A phenylalanine on one of the target's helices sat in the middle of the site, surrounded by hydrophobic side chains from the binder's sheet and helix. The target was the 32 kDa beta-galactoside-binding lectin-like isoform X1 of Dendropsophus ebraccatus, possibly just one domain of it, and the binder was a 72-residue minibinder.

Target sequence: MMAVVLLCALESMDLEFSRVSSMWKVFHEFAHLCEEEAKSIYIPNMPYRAVFKANFGKDETLTLMGNVPSGASEFTVNCINNKTKYIHLHVKPCFHIGKVIRNYKTEDWAPYHDDNTPKFVFESGKAFTMEIKNEGDAYGVYCSGEKLFSFKQHLPFNQIDVIEVSGDVTLTMIKF

Starting design: QDEVTVEKSEDEDPEYGPRKRVRLIYRAPDVNVDLNYDSITDTVTLTLTKVDTGETVTLTMPLEVYFAQLRQ

Here is the predicted structure of the unmutated complex.
């Protein structure tokens, strides 16, 4: 799991070995720079955040990889506009009821939402891969290749610029 | 040839307080690498861009995961 992420990203670029070697040295240089700054730490108790550099356009897929700890209750993935703080898509697997809650929030949560979950494929104590695809009119949400639901888009997808992940989850990676 | 630029900065997030940032940019004829660390989230964001096509891959991970990638 650990080494696969960076190496897979490098492999996807189809580069000469000497280029890959140079990039790996750069990754180490960056690690040393971060180590120095991390020593003077304020560590807030806050969600994992990923900032988008590109528009989450039609047919684009957001991939999240993580682990659900044993005895997990729930975790949350929010697709947000950081300026408005509106949640364009809220996804919350709830282990105690076997359902994935989904909604959107402007000033308030939308009053109606479907939580039907024919297959709750998340397992406490196990790794997962979640994919969120912009399918044009809706977000398709998948776990381990299994479609969990479609969620109709109520807010502009091009205004999503932050992904936040919180709760009973250890995040491995967010890719987009 | 290949160029490396390193930037360090400090600012203040209105909600979460002091923030330290580290950025490393690696530019090569065929690929650009943009690495960012944010002390508030304790995360690294890596963006790889293929120069000829504009194809881009972006990864965000906790700093401890980034370190673990390099120890393998």
């Amino acid at each position: 799991m650990m080494a696969v992420v960076l190496l897979c990203a490098l492999e996807s670029m189809d580069l000469e070995f000497s280029r890959v070697s140079s990039m790996w040295k750069v990754f180490h240089e960056f690690a040393h720079l971060c180590e120095e700054e991390a020593k003077s730490i304020y560590i807030p108790n806050m969600p994992y955040r990923a900032v988008f550099k590109a528009n989450f356009g039609k047919d684009e897929t957001l991939t999240l990889m993580g682990n659900v700890p044993s005895g997990a209750s729930e975790f949350t993935v929010n697709c947000i506009n950081n300026k408005t703080k509106y949640i364009h898509l809220h996804v919350k697997p709830c282990f105690h009821i076997g359902k994935v809650i989904r909604n959107y929030k402007t000033e308030d949560w939308a009053p109606y939402h479907d939580d039907n979950t024919p297959k709750f494929v998340f397992e406490s104590g196990k790794a997962f891969t979640m994919e969120i695809k912009n399918e044009g009119d809706a977000y398709g949400v998948y776990c381990s290749g299994e479609k969990l639901f479609s969620f109709k888009q109520h807010l502009p997808f091009n205004q999503i610029d932050v992904i936040e992940v919180s709760g009973d989850v250890t995040l491995t990676m967010i890719k987009f | 040839q290949d160029e490396v630029t390193v930037e360090k900065s400090e600012d203040e997030d209105p909600e979460y307080g002091p923030r330290k940032r580290v950025r490393l940019i690696y530019r090569a004829p065929d690929v650009n690498v943009d690495l960012n660390y944010d002390s508030i989230t304790d995360t690294v964001t890596l963006t790889l861009t293929k120069v000829d096509t504009g194809e881009t891959v972006t990864l965000t991970m906790p700093l401890e995961v980034y370190f673990a990638q390099l120890r393998q």

That phenylalanine was F30. The binder's five strands and C-terminal helix covered the helical surface around it, while the fifth strand paired with the target's I174 and F176. All structures and effects of edits described here were computed, not measured.

With V22M, Y26W and K50M, the first variant was predicted to grip the target worse than the starting design. Tryptophan at binder position 26 still lay against the target's R19, M23 and V26, but lost the tyrosine's hydrogen bond to R19. The binder's M22 traded target F30 for C34, and its M50 reached target L15 while giving up a hydrogen bond to the M13 backbone. Losing polar anchors may have outweighed the added bulk.

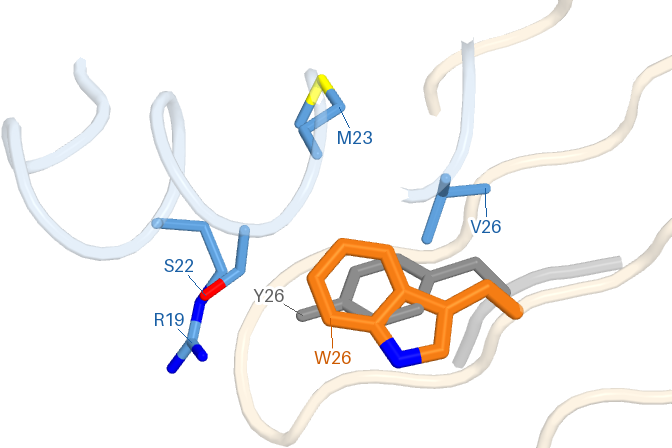
Y26W beside target R19, S22, M23 and V26, with the old side chain gray, the new one orange and target residues blue. Each close-up shows one of several predicted models, with close polar atoms joined by dashes; a bond that most other predictions lack is treated as absent in the text.

After Y26F and T60E, modelled binding moved downward from the starting design. Without its hydroxyl, binder residue 26 kept target M23 and V26 but let go of R19. Glutamate at 60 lost both the packing against target A50 and the backbone hydrogen bond to I174, suggesting that a charge suited this nonpolar spot poorly.

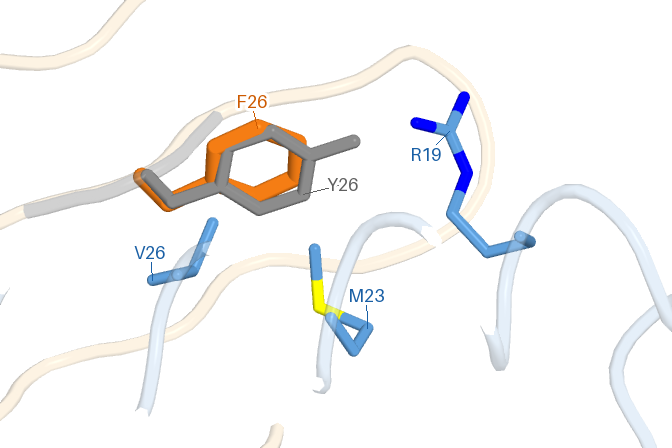
Y26F near target R19, M23 and V26, with the old binder superposed on the new pose.

Y16I with T58K was likely detrimental to binding, by prediction. The shorter isoleucine no longer reached target M46, and the lysine lost the threonine's packing and backbone pairing with target F176. The binder shifted, and its T60 also came away from target I174, so the strand pairing had come undone.

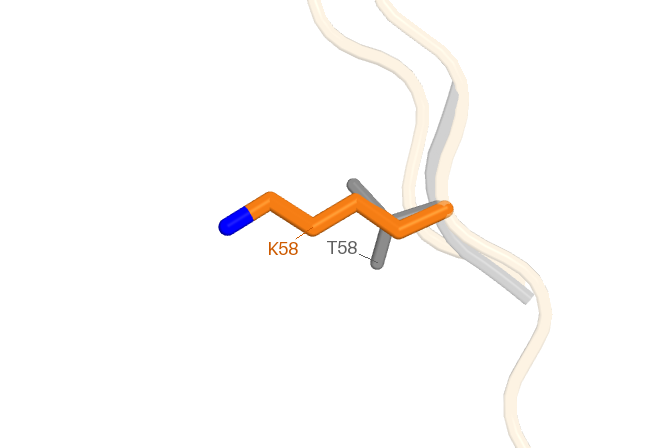
T58K, with the old binder superposed on the new pose and no target residue close enough to draw.

With K50M, E55W and T60L, the binder was predicted to grip the target better. Leucine at 60 kept the backbone hydrogen bond to target I174 and packed against that side chain as well as A50. The binder's W55 settled on target M13, which the glutamate had only grazed, and M50 lay against M13 and L15. All three put nonpolar side chains on nonpolar surface, a plausible reason for the gain, though K50M had also appeared in a losing variant. These edits were carried forward in the best design so far.

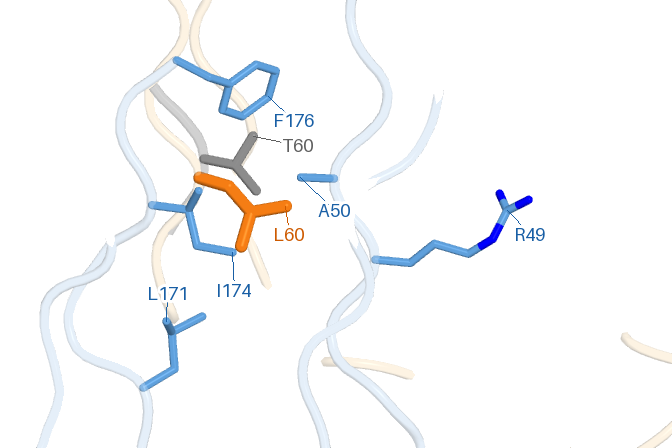
T60L among target R49, A50, L171, I174 and F176.

Following Y26F and T58V, predicted binding fell far below the best design so far. Phenylalanine stayed against target R19, M23 and V26 but could not hydrogen-bond to R19. Valine still touched target F176, yet the backbone pairing there was lost, as was that between binder L60 and target I174. Similar shapes apparently did not make up for the missing hydrogen bonds.

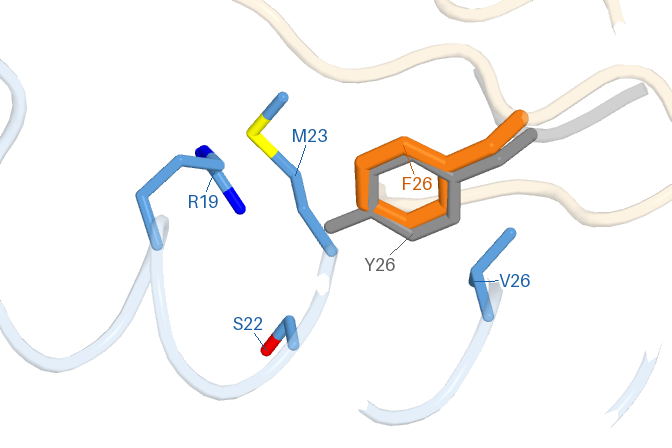
Y26F beside target R19, S22, M23 and V26.

L35Y with I40M was predicted to be strongly beneficial for binding. Leucine at binder position 35 had touched target F27 and F30; the tyrosine kept both and extended to V26, probably filling this aromatic patch more fully. Methionine at 40 retained target M46 but dropped I43. Elsewhere, binder K20 gained a salt bridge to target E37, and binder Y16 reached target P44. Neither edit was tested alone. Both joined the best design so far, on which subsequent variants were built.

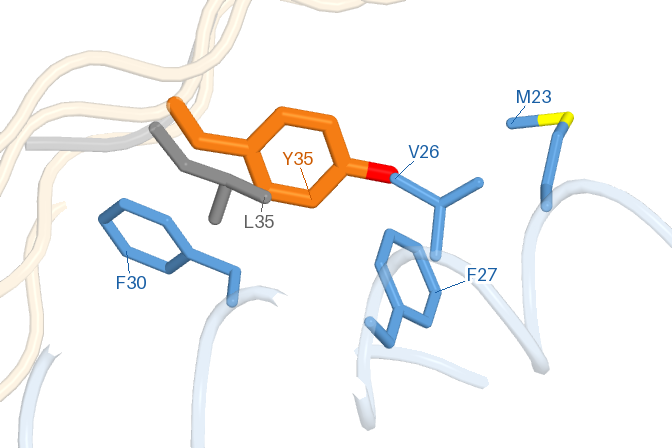
L35Y beside target M23, V26, F27 and F30.

With M61F and L70Y, the binder was expected to grip the target far worse. No reliable placement emerged, so there were no new contacts to inspect. Binder L70 had nestled against target W24, F27 and H28, while M61 had only brushed the target. Either larger ring might have been hard to accommodate.

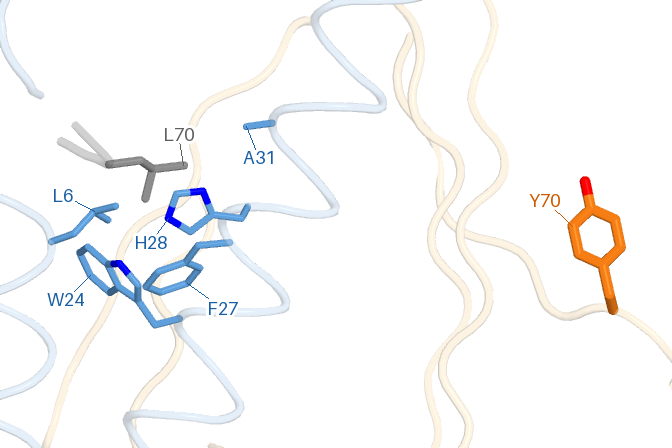
L70Y near target W24, F27 and H28, with the variant superposed on the earlier pose.

After D42E and Q69R, computed binding moved sharply downward, and the binder's position became uncertain. Its Q69 had hydrogen-bonded to the backbone of target V5 and L6, a job for which a long, charged arginine may be ill suited. The lengthening of binder D42, which had rested on target I43, could also have contributed.

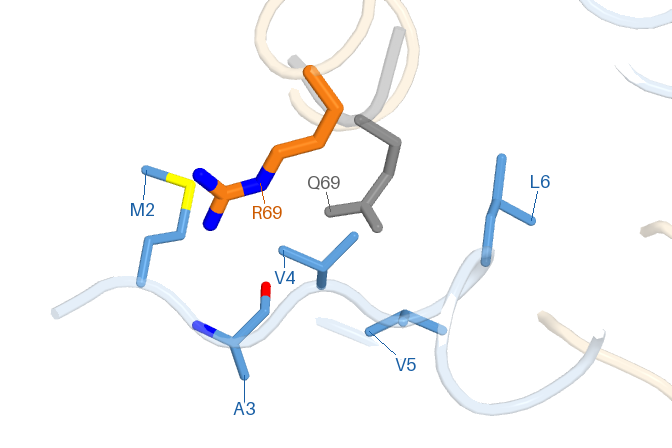
Q69R near target V4, V5 and L6, with the variant superposed on the earlier pose.

N36D with L60I was predicted to be highly detrimental to binding. Isoleucine kept the leucine's contacts with target A50 and I174, backbone hydrogen bond included, and added F176. Binder residue 36 hardly met the target before or after. The contacts did not explain so large a drop.

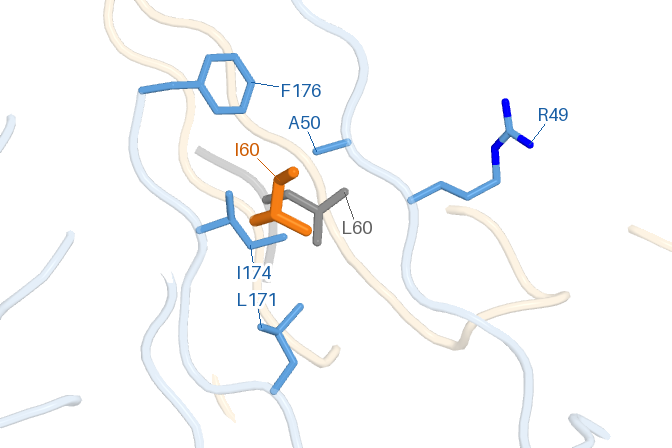
L60I among target R49, A50, L171, I174 and F176.

With V6R, S39A and Y66F, the modelled grip on the target was far weaker. Phenylalanine at binder position 66 stayed on target F27, F30 and A31, but lost L6 and the tyrosine's hydrogen bond to the F27 backbone. Arginine at 6 exchanged packing on target L33 for a salt bridge to E29, and alanine at 39 loosened from target I41. Binder K20 also lost its polar links to target E37 and S40. The new salt bridges, including one from binder K8 to target E36, seemingly did not compensate.

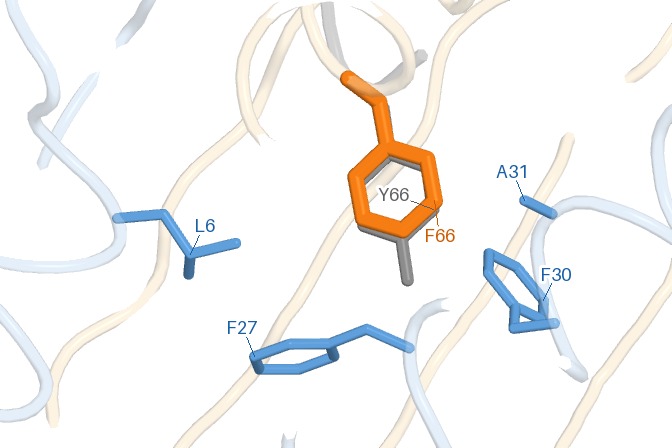
Y66F beside target L6, F27, F30 and A31.

D2G, V44A and F67Y sent predicted binding steeply downward, leaving no dependable model of the complex. Glycine removed the charge that had paired with target R19, alanine shortened a side chain resting on target F30, and tyrosine added a hydroxyl near target A31 and E35. Their effects could not be separated.

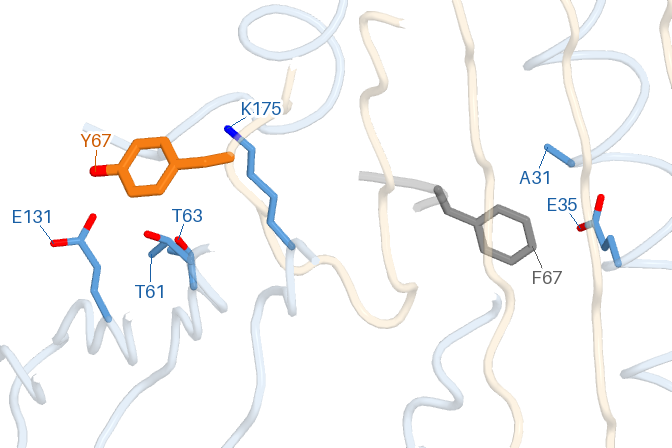
F67Y near target A31 and E35, with the variant superposed on the earlier pose.

K8I, A28L and L70A were together expected to be very harmful to binding. The variant could not be placed with confidence. Binder K8 had formed a salt bridge with target E37, which isoleucine cannot do, and A28 had sat against target R19, where leucine might be crowded. Alanine at 70 probably left the surface on target W24, F27 and H28 underfilled.

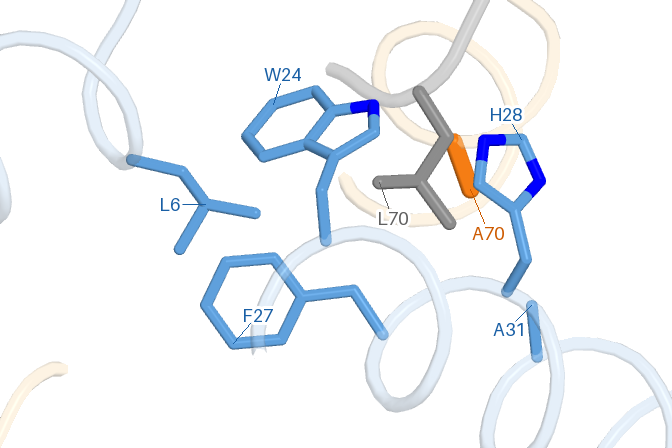
L70A near target W24, F27 and H28, with the variant superposed on the earlier pose.

With L60E and Y66L, the binder was predicted to hold the target far less well. Its docking was unresolved. The edits returned a charge to the spot beside target A50 and I174, and removed both the ring that had covered target F27 and F30 and its hydrogen-bonding hydroxyl.

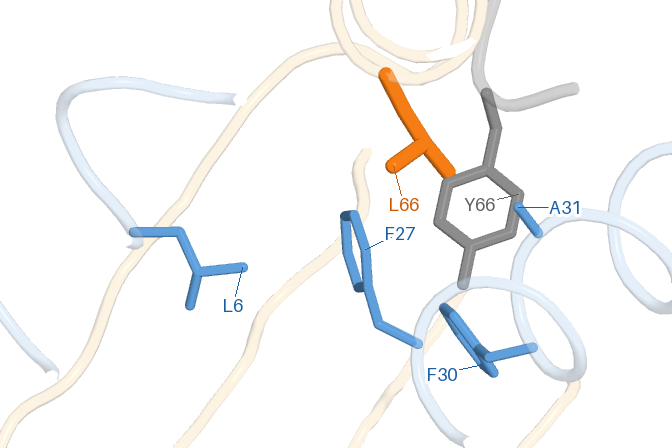
Y66L with target L6, F27, F30 and A31.

After V44F and Y66T, modelled binding dropped far below the best design so far, again without a trustworthy arrangement. Both original binder residues had touched target F30. Phenylalanine may have been too large for the valine's space, and threonine was probably too short to stand in for tyrosine.

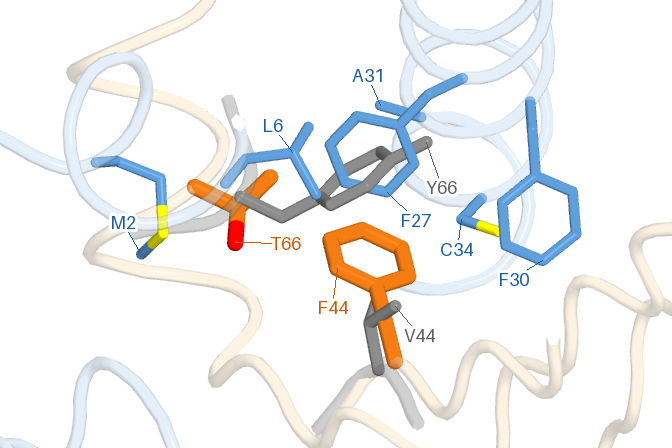
Y66T and V44F with target L6, F27, F30, A31 and C34.

Binder edits R19M and Y66M were likely very detrimental to binding, according to the prediction. Position 19 had been marginal to the interface and made no lasting contact as methionine. The binder's M66 covered target F27, F30 and A31 and added C34, but lost L6 and the hydrogen bond to the F27 backbone. The salt bridge from binder D34 to target K53 also disappeared. As with phenylalanine at 66, nonpolar coverage alone seemed insufficient.

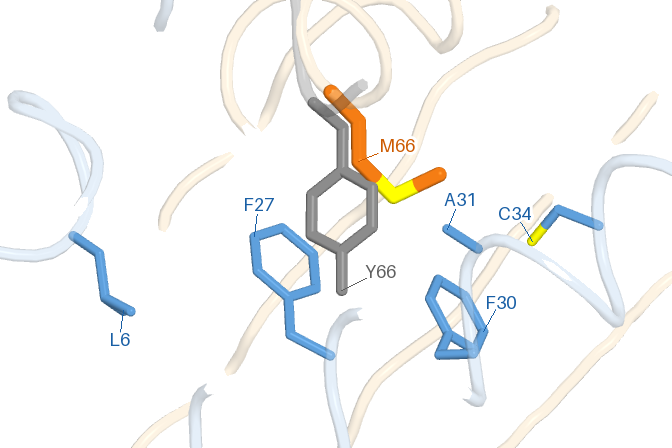
Y66M beside target L6, F27, F30, A31 and C34.

With R19Q, K20L and P62E, the binder's predicted grip was far worse. Leucine at 20 still lay against target E37 and I41, but could form neither the lysine's salt bridge to E37 nor its hydrogen bond to S40. Glutamate at 62 lost the proline's contact with target L171, while binder residue 19 remained peripheral. The first two of these changes in contact offered the likeliest explanation.

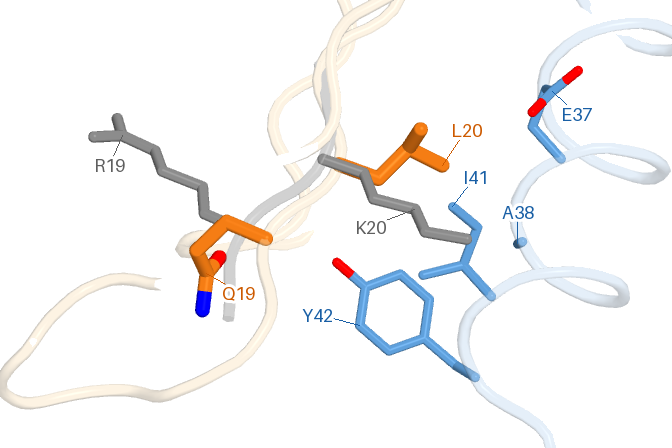
K20L and R19Q near target E37, A38, I41 and Y42, with the old binder superposed on the new pose.

Following V22F, D30E and M50E, computed binding moved a long way downward, and no convincing complex formed. Binder V22 had fitted among target F30, L33 and E37, perhaps too snugly for a ring. D30E lengthened a salt-bridge partner of target R19, and M50E put a charge where methionine had met the nonpolar target M13 and L15.

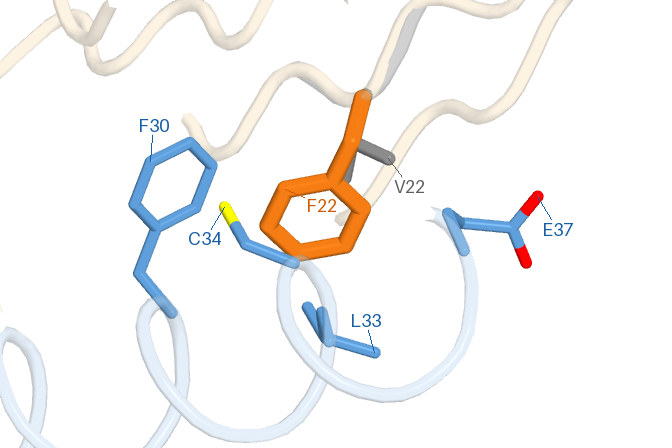
V22F near target F30, L33, C34 and E37, with the variant superposed on the earlier pose.

The best design overall carried L35Y, I40M, K50M, E55W and T60L. It was predicted to bind far better than the starting design, with a confidently modelled interface.

Final design: QDEVTVEKSEDEDPEYGPRKRVRLIYRAPDVNVDYNYDSMTDTVTLTLTMVDTGWTVTLLMPLEVYFAQLRQ

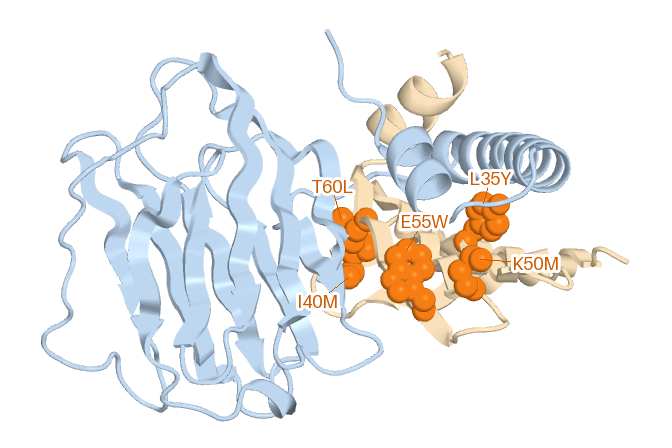
The final complex, with the target pale blue, the binder pale orange and side chains that differ from the start as orange spheres.

Because edits always came in groups, the preferences at single positions remained inferences. The predictions favored a hydrophobic core over target V26, F27 and F30, with tyrosines at binder positions 35 and 66, compact valines at 22 and 44, and leucine at 70 against target W24, F27 and H28. They favored nonpolar residues at 50 and 55 over target M13, methionine at 40 on target M46, and T58 and L60 pairing with target F176 and I174.

Around that core, the favored designs kept specific polar links: binder Y26, D2 and D30 to target R19, binder K8 and K20 to target E37, and binder Y66 and Q69 to the target's backbone. The predictions disfavored variants that replaced the tyrosine at 26 or 66, enlarged 22 or 44, resized 70, stripped the charge from 8 or 20, disturbed the strand pairing, or placed glutamate against nonpolar surface at 50, 60 or 62.